Mutations at the interface of a nanobody designed against a BRCT domain-containing protein

The starting design was a 124-residue nanobody (VHH) that sat, mainly through its CDR3 loop, against loops and a neighbouring helix of a BRCT domain-containing protein from Streptosporangiaceae. All structures and outcomes here were predicted computationally and may differ from real binding. Residues are numbered sequentially along each chain, not by an antibody scheme.

Target sequence: MRRFELQPGDQVVFTGEMDDDREVWEGRARQAGYLPHPNVTKKVRLVVAADPDSLSGKARKARAYGIPIVTPHAFVGMLG

Starting design: DVQLVESGGGLVHPGGSLRLSCAASGRTSDLYYMGWFRQAPGKDREFVAAIRLSGGGTYYADSVQGRFTISRDNDKNSVYLQMNSLKPEDTAVYYCAASILYWPPNTLEGYYYWGRGTQVTVSS

Modelled complex:
Amino acid sequence: MRRFELQPGDQVVFTGEMDDDREVWEGRARQAGYLPHPNVTKKVRLVVAADPDSLSGKARKARAYGIPIVTPHAFVGMLG
Amino acid sequence: DVQLVESGGGLVHPGGSLRLSCAASGRTSDLYYMGWFRQAPGKDREFVAAIRLSGGGTYYADSVQGRFTISRDNDKNSVYLQMNSLKPEDTAVYYCAASILYWPPNTLEGYYYWGRGTQVTVSS
């Protein structure tokens, strides 16, 4: 049984009220081997959003494409 | 860093009831769903029910809708599964599970934390 995992090179999108610290969040993702990406496409592996229930275009696309969403705090926990 | 402990399984006659409990401990603040999956011998693990820990939305597999009720204790990070009108087809090991992902709650791969399971046997 496999659980969701990020792999090196996977694309990650950041969205929502963390705009003030966006570059810090994207830096953390790069240090872990992931690729920050500006838009939600079907190739994106994970979306990080302060509010997973957001009506923003990015959060709605993630839900429509079946891409999981995590909070920033939970994302940090995934990095170790 | 999150531990889930189930209890309440057992042997019951068809038509009977059982109440399963799951206590979560450790770093529970990032959990988004808690829920139950079950696995009968020789079958894949299947979704039973889940509850969203913020807002309290509940979700059920079609096979248990109307017979099972998931609930939670707001103060103790515990969830409960009240199982009524039990059928032999409900016989399985029941696993408590927890997820940090906002994904459809029946998505098995989204659950990071699992209990050891509790046996439920429905037999005459």
């Amino acid at each position: 049984m496999r659980r969701f995992e990020l792999q090196p090179g996977d694309q990650v999108v950041f969205t929502g009220e963390m705009d003030d610290d966006r570059e810090v969040w994207e830096g953390r993702a790069r240090q872990a081997g992931y690729l920050p990406h500006p838009n939600v496409t079907k190739k994106v592996r994970l979306v990080v959003a302060a509010d997973p229930d957001s009506l923003s275009g990015k959060a709605r696309k993630a839900r429509a494409y079946g891409i999981p969403i995590v909070t920033p705090h939970a994302f940090v926990g995934m990095l170790g | 860093d999150v531990q889930l402990v189930e209890s309440g399984g057992g042997l019951v006659h068809p038509g009977g009831s059982l109440r399963l409990s799951c206590a979560a401990s450790g770093r529970t603040s990032d959990l988004y769903y808690m829920g139950w999956f079950r696995q009968a011998p020789g079958k894949d693990r299947e979704f039973v029910a889940a509850i969203r820990l913020s807002g309290g939305g509940t979700y059920y597999a079609d096979s248990v809708q109307g017979r099972f009720t998931i609930s939670r204790d707001n103060d103790k990070n515990s969830v409960y599964l009240q199982m009524n009108s039990l059928k032999p087809e409900d016989t399985a090991v029941y696993y408590c599970a927890a997820s940090i992902l906002y994904w459809p709650p029946n998505t098995l791969e989204g659950y990071y934390y699992w209990g050891r399971g509790t046996q439920v046997t429905v037999s005459s």

In CDR3, Ile100, Leu101 and Trp103 covered a nonpolar surface formed by target Phe4, Pro68, Val70, Ala74 and Met78. Binder Tyr102 and Glu109 made backbone-to-backbone hydrogen bonds with target Ile69 and Phe4, respectively. Asp30 in CDR1 hydrogen-bonded to target His73, Arg52 in CDR2 formed a salt bridge with target Asp53, and framework Arg45 and Trp114 lay against target Met1. Each variant was made from, and compared with, the best nanobody so far, called the parent.

Threonine in place of Arg27, with proline in place of Tyr102, gave a large predicted loss, and the binder could not be placed reliably. Arg27 in CDR1 had only grazed target His73, whereas Tyr102 had rested on target Pro52, Arg63 and Ile69. Proline lacks an amide hydrogen and may have disrupted the backbone pairing with Ile69, although neither mutation was tested alone.

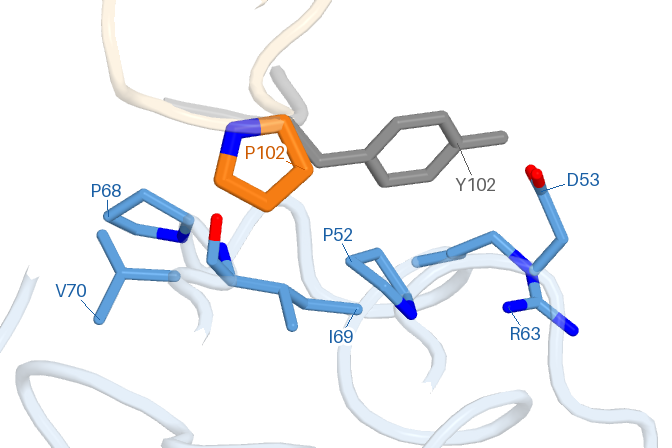
Proline in place of Tyr102, laid onto the parent's pose near target Pro52, Arg63 and Ile69, with the old side chain gray, the new one orange and target residues blue. Each close-up shows one of several predicted models, with close polar atoms joined by dashes; a bond that most other predictions lack is treated as absent in the text.

Tyrosine in place of Glu109 came out behind in the prediction. The glutamate had lain along target Arg2 and Arg3 while its backbone bonded to Phe4. No dependable pose emerged, and the bulky ring may have fitted poorly beside this segment.

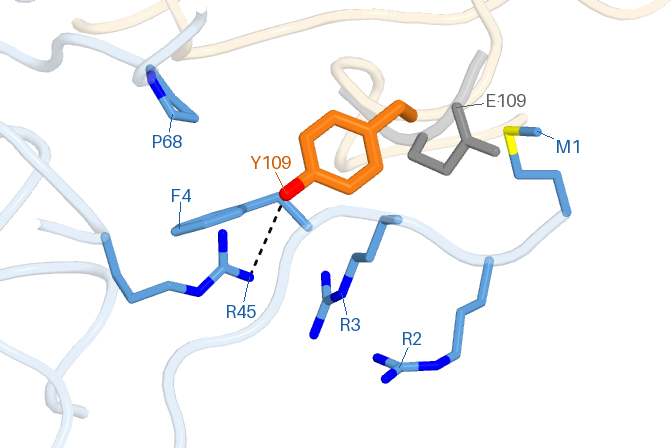
Tyrosine in place of Glu109, near target Arg2, Arg3 and Phe4.

Serine in place of Asp30 and threonine in place of Ile100 together produced a large predicted loss and an uncertain pose. Asp30 had contacted target His73 and Ala74, and Ile100 had covered target Ala74 and Met78. Both mutations shortened side chains facing the same helix, so either could have been responsible.

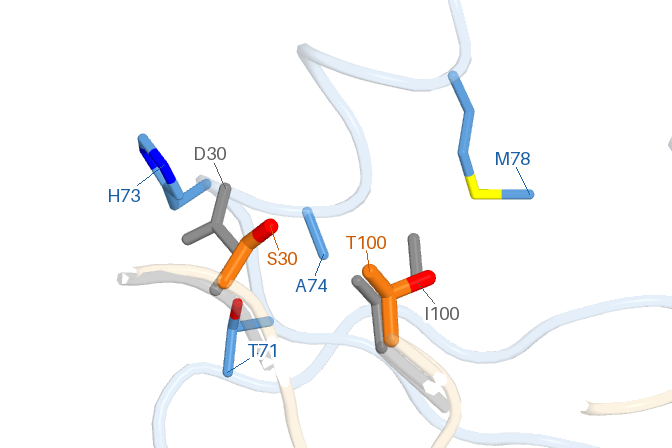
Serine in place of Asp30 and threonine in place of Ile100, near target His73, Ala74 and Met78.

With valine in place of Leu101 and methionine in place of Tyr111, the variant fell far behind in the prediction and had no reliable placement. Valine may have been too short to reach target Phe4, Pro68 and Val70 as leucine had. Tyr111 had merely brushed target Arg3, but its replacement could also have mattered.

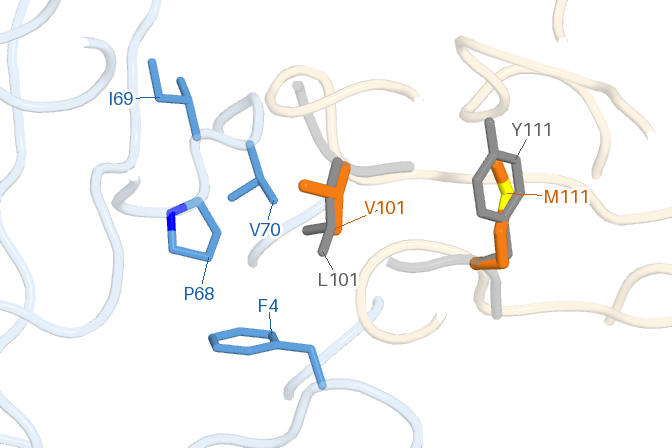
Valine in place of Leu101 and methionine in place of Tyr111, with target Phe4, Pro68 and Val70.

Serine in place of Arg52, combined with tryptophan in place of Tyr112, left the prediction about level. The salt bridge to target Asp53 disappeared. In CDR3, tryptophan kept the tyrosine's contact with target Arg3 and reached Met78, but gave up packing and a hydrogen bond at Phe4. The lost interactions were either minor or offset.

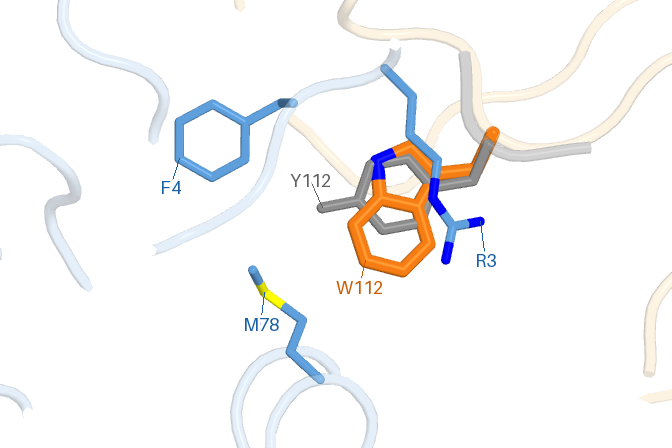
Tryptophan in place of Tyr112, beside target Arg3, Phe4 and Met78.

Threonine in place of Ser29 made no appreciable predicted difference. This CDR1 serine had scarcely reached target His73, and threonine found no consistent partner, as might be expected at the rim of an interface.

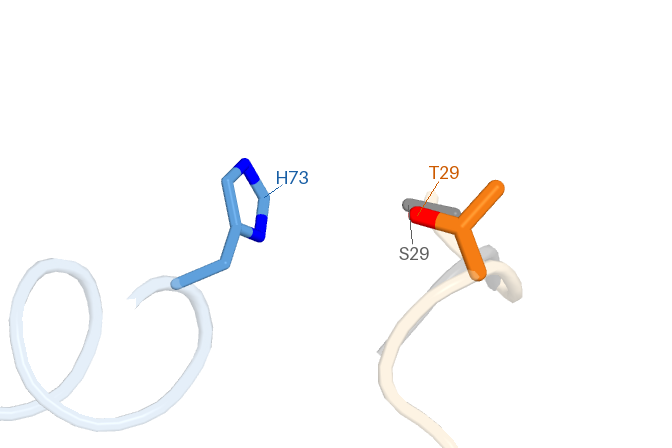
Threonine in place of Ser29, near target His73.

Phenylalanine in place of Leu108 was neutral in the prediction. Both side chains leaned on target Met1, so the larger ring brought CDR3 no new partner.

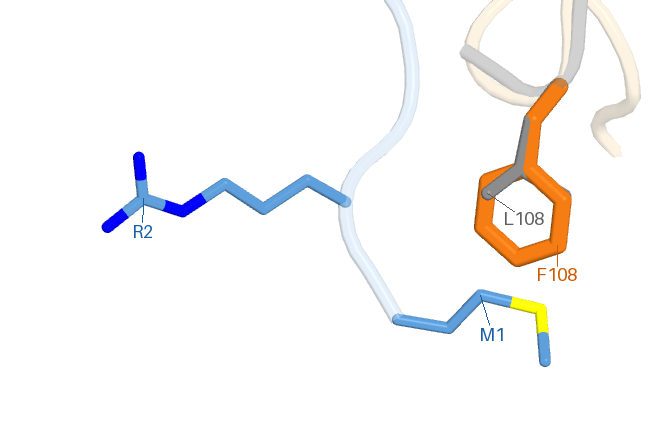
Phenylalanine in place of Leu108, beside target Met1 and Arg2.

Leucine in place of Tyr111 caused a large predicted loss and left the pose unresolved. The tyrosine's marginal contact with target Arg3 did not explain this. Its ring may instead have supported the shape of CDR3, which would also fit the earlier variant carrying methionine here.

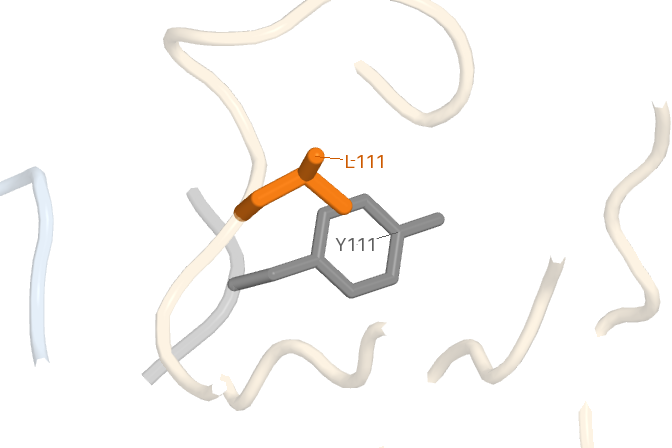
Leucine in place of Tyr111, with no target residue close enough to be drawn.

Valine in place of Leu108 came out even with the parent in the prediction. The shorter side chain no longer held target Met1, suggesting that this contact contributed little.

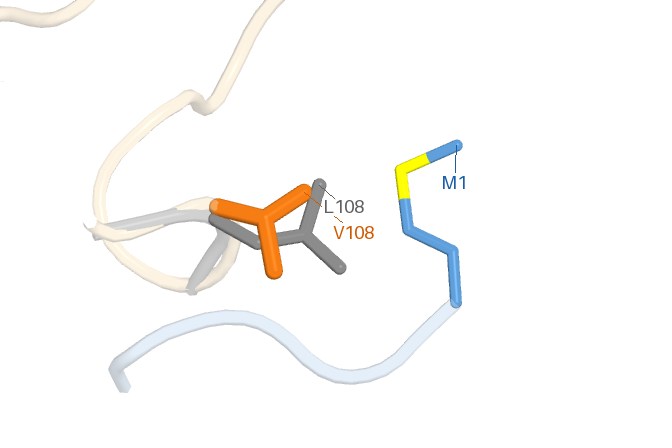
Valine in place of Leu108, near target Met1.

Threonine in place of Gly57, with phenylalanine in place of Leu101, gave a predicted gain, and this variant became the parent. Phe101 retained the contacts with target Phe4, Pro68 and Val70 and extended to Leu46 and Met78, while binder Ile100 gained contact with target Val70. Position 57 in CDR2 had no consistent target contact before or after. Better filling of the nonpolar patch was the likelier cause, although the mutations were not separated.

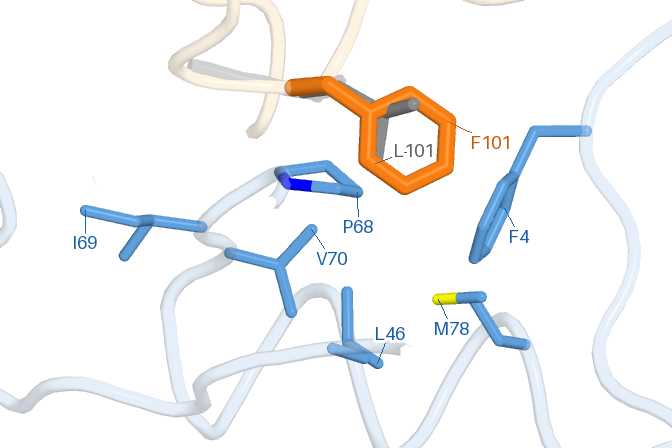
Phenylalanine in place of Leu101, among target Phe4, Leu46, Pro68, Val70 and Met78.

Glutamine in place of Tyr102 came out far ahead in the prediction and was carried forward. It preserved the backbone bond to target Ile69 and the packing against Pro52 and Ile69, and it reached Arg63, which the parent's tyrosine no longer contacted. Binder Tyr32 also settled against target Asp53. A slimmer, flexible polar side chain may have suited this charged edge of the site better than a ring.

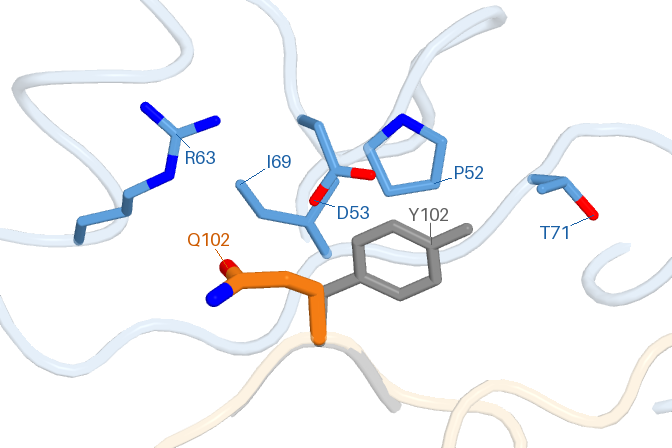
Glutamine in place of Tyr102, beside target Pro52, Asp53, Arg63 and Ile69.

Arginine in place of Tyr32 led to a large predicted loss. The CDR1 tyrosine had both packed against and hydrogen-bonded to target Asp53. Arginine formed a salt bridge there and touched target Pro52, but binder Gln102 lost contact with target Arg63. The new charge pair apparently did not make up for the altered packing.

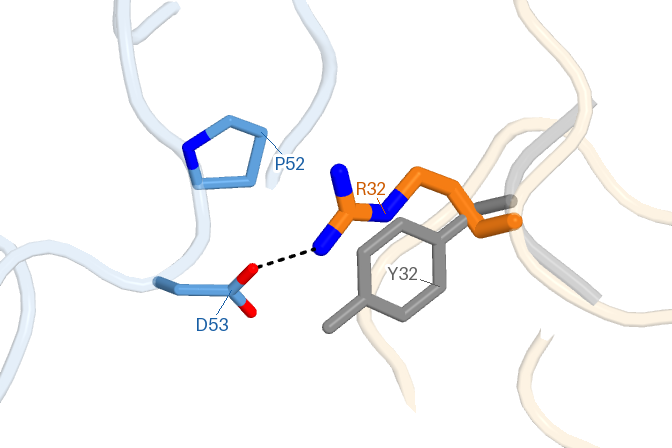
Arginine in place of Tyr32, beside target Pro52 and Asp53.

With methionine in place of Trp103, the prediction was essentially unchanged. Contact with target Pro68 survived, while packing against target Phe4 and a hydrogen bond to the Gly66 backbone were lost. Binder Tyr112 also stopped packing against Phe4. Covering Pro68 may have been enough at this position.

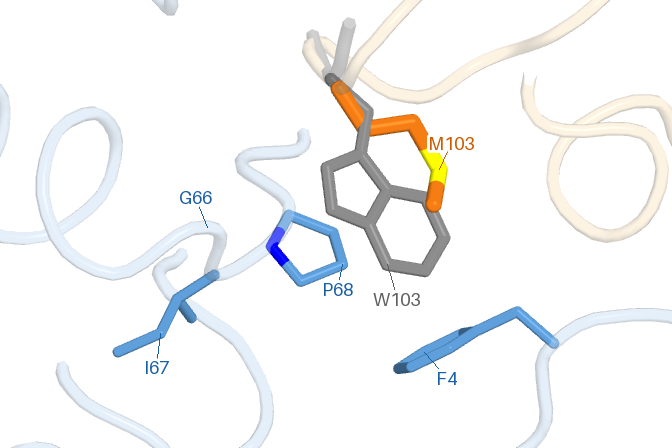
Methionine in place of Trp103, near target Phe4, Gly66 and Pro68.

Leucine in place of Phe101 and aspartate in place of Tyr112 put the variant far behind in the prediction. Leucine fell short of target Leu46 and Met78, and Asp112 made only a backbone hydrogen bond to target Arg3. Binder Gln102 gained hydrogen bonds to target Pro52 and Asp53 but left Arg63. The result was consistent with a preference for phenylalanine at 101, though aspartate may have shared the cost.

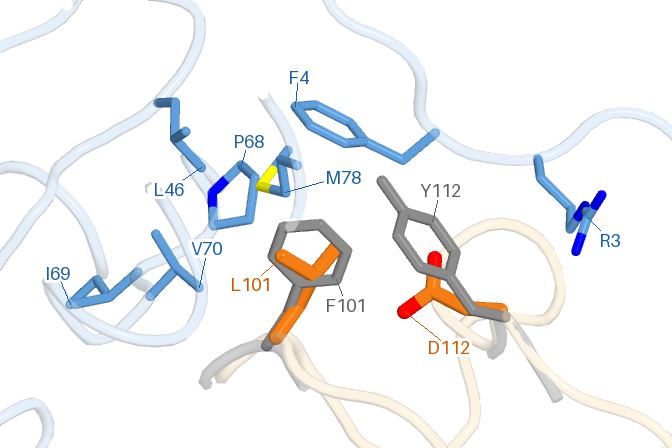
Leucine in place of Phe101 and aspartate in place of Tyr112, with target Arg3, Phe4, Leu46 and Met78.

Glutamate in place of Arg52 brought neither a predicted gain nor a loss. It replaced the salt bridge with a like charge near target Asp53, and binder Tyr32 no longer packed against that residue. Together with the earlier serine, this suggested that the bridge was dispensable.

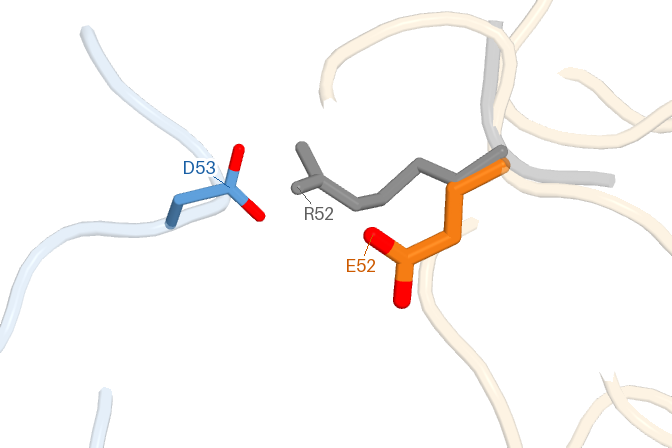
Glutamate in place of Arg52, near target Asp53.

Serine in place of Asp30, paired with glutamate in place of Tyr112, resulted in a predicted loss. Serine kept the hydrogen bond to target His73 and the contact with Ala74, but lost the packing against His73. Glutamate only skimmed target Arg3 and lost the tyrosine's interactions with Phe4. Reduced contact at either site could have accounted for the outcome.

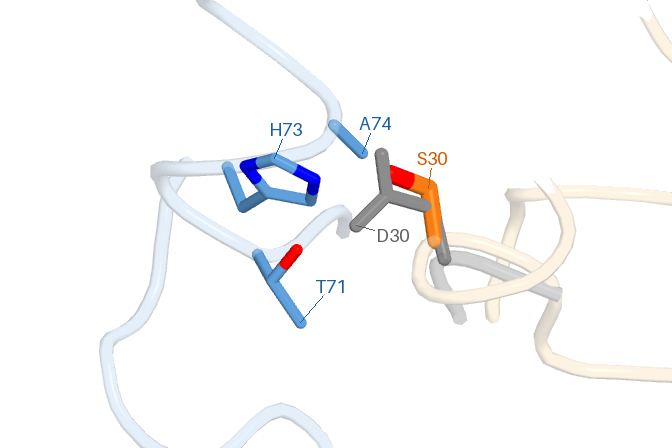
Serine in place of Asp30, beside target Thr71, His73 and Ala74.

Leucine in place of Gln102 came out behind in the prediction. It kept the backbone bond to target Ile69 and the contacts with Pro52 and Arg63, but packed against Asp53 instead of Ile69, while binder Tyr32 lost its own packing there. A nonpolar side chain was probably a poorer neighbour for the target's charged groups.

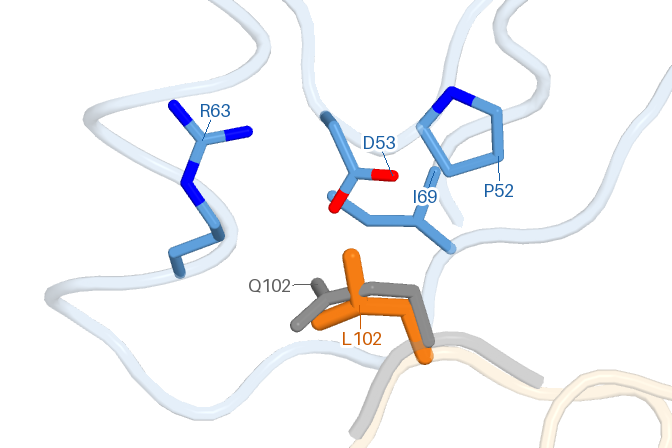
Leucine in place of Gln102, beside target Pro52, Asp53, Arg63 and Ile69.

For tryptophan in place of Phe101, the predicted loss was large. The indole touched the same target residues as the phenyl ring, so its contacts alone offered no explanation. Binder Ile100 lost target Ala74, and binder Tyr112 gained a backbone hydrogen bond to target Arg3, hinting that an oversized ring had shifted CDR3.

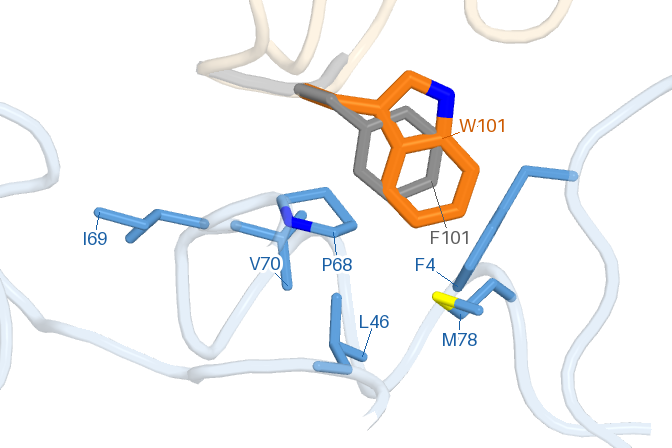
Tryptophan in place of Phe101, among target Phe4, Leu46, Pro68, Val70 and Met78.

Proline in place of Glu109, with serine in place of Tyr112, roughly matched the parent in the prediction. Proline kept the contact with target Arg3 and the backbone bond to Phe4, presumably through its carbonyl. Serine made only a backbone hydrogen bond to target Arg3. In this combination, neither the charge at 109 nor the ring at 112 appeared necessary.

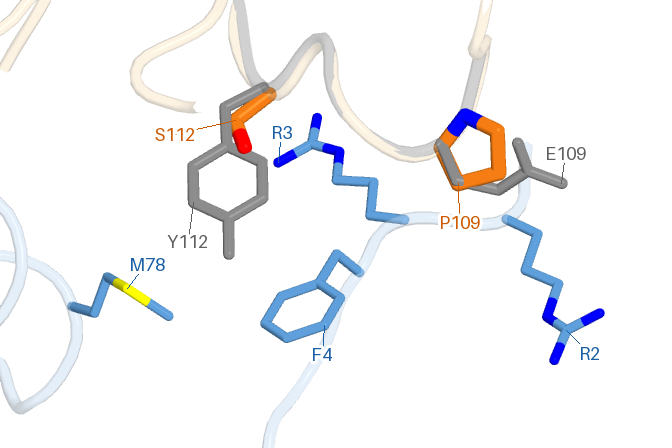
Proline in place of Glu109 and serine in place of Tyr112, near target Arg2, Arg3 and Phe4.

The best design overall carried threonine in place of Gly57, phenylalanine in place of Leu101 and glutamine in place of Tyr102. It came out far ahead of the starting design in the prediction, with a confidently modelled interface.

Final design: DVQLVESGGGLVHPGGSLRLSCAASGRTSDLYYMGWFRQAPGKDREFVAAIRLSGGTTYYADSVQGRFTISRDNDKNSVYLQMNSLKPEDTAVYYCAASIFQWPPNTLEGYYYWGRGTQVTVSS

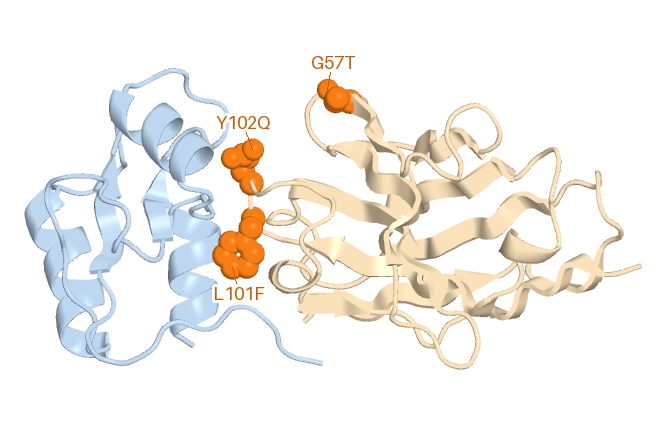
The final complex, with the target pale blue, the binder pale orange and the side chains of binder Thr57, Phe101 and Gln102 as orange spheres.

The predictions favored an interface centred on binder positions 101 and 102. At 101, phenylalanine suited the patch of target Phe4, Leu46, Pro68, Val70 and Met78; tryptophan fared much worse, and leucine covered less. At 102, glutamine was preferred to tyrosine or leucine, with its backbone paired to target Ile69. The predictions also favored keeping binder Tyr32 against target Asp53, and keeping binder Tyr111 despite its slight contact. Binder positions 29, 52, 103 and 108 tolerated the mutations tried, while 109 accepted proline in a paired variant but did not accept tyrosine. Serine at 30, threonine at 100, valine at 101, proline at 102 and acidic residues at 112 appeared only in paired variants with predicted losses, which argued for avoiding them without establishing their individual effects.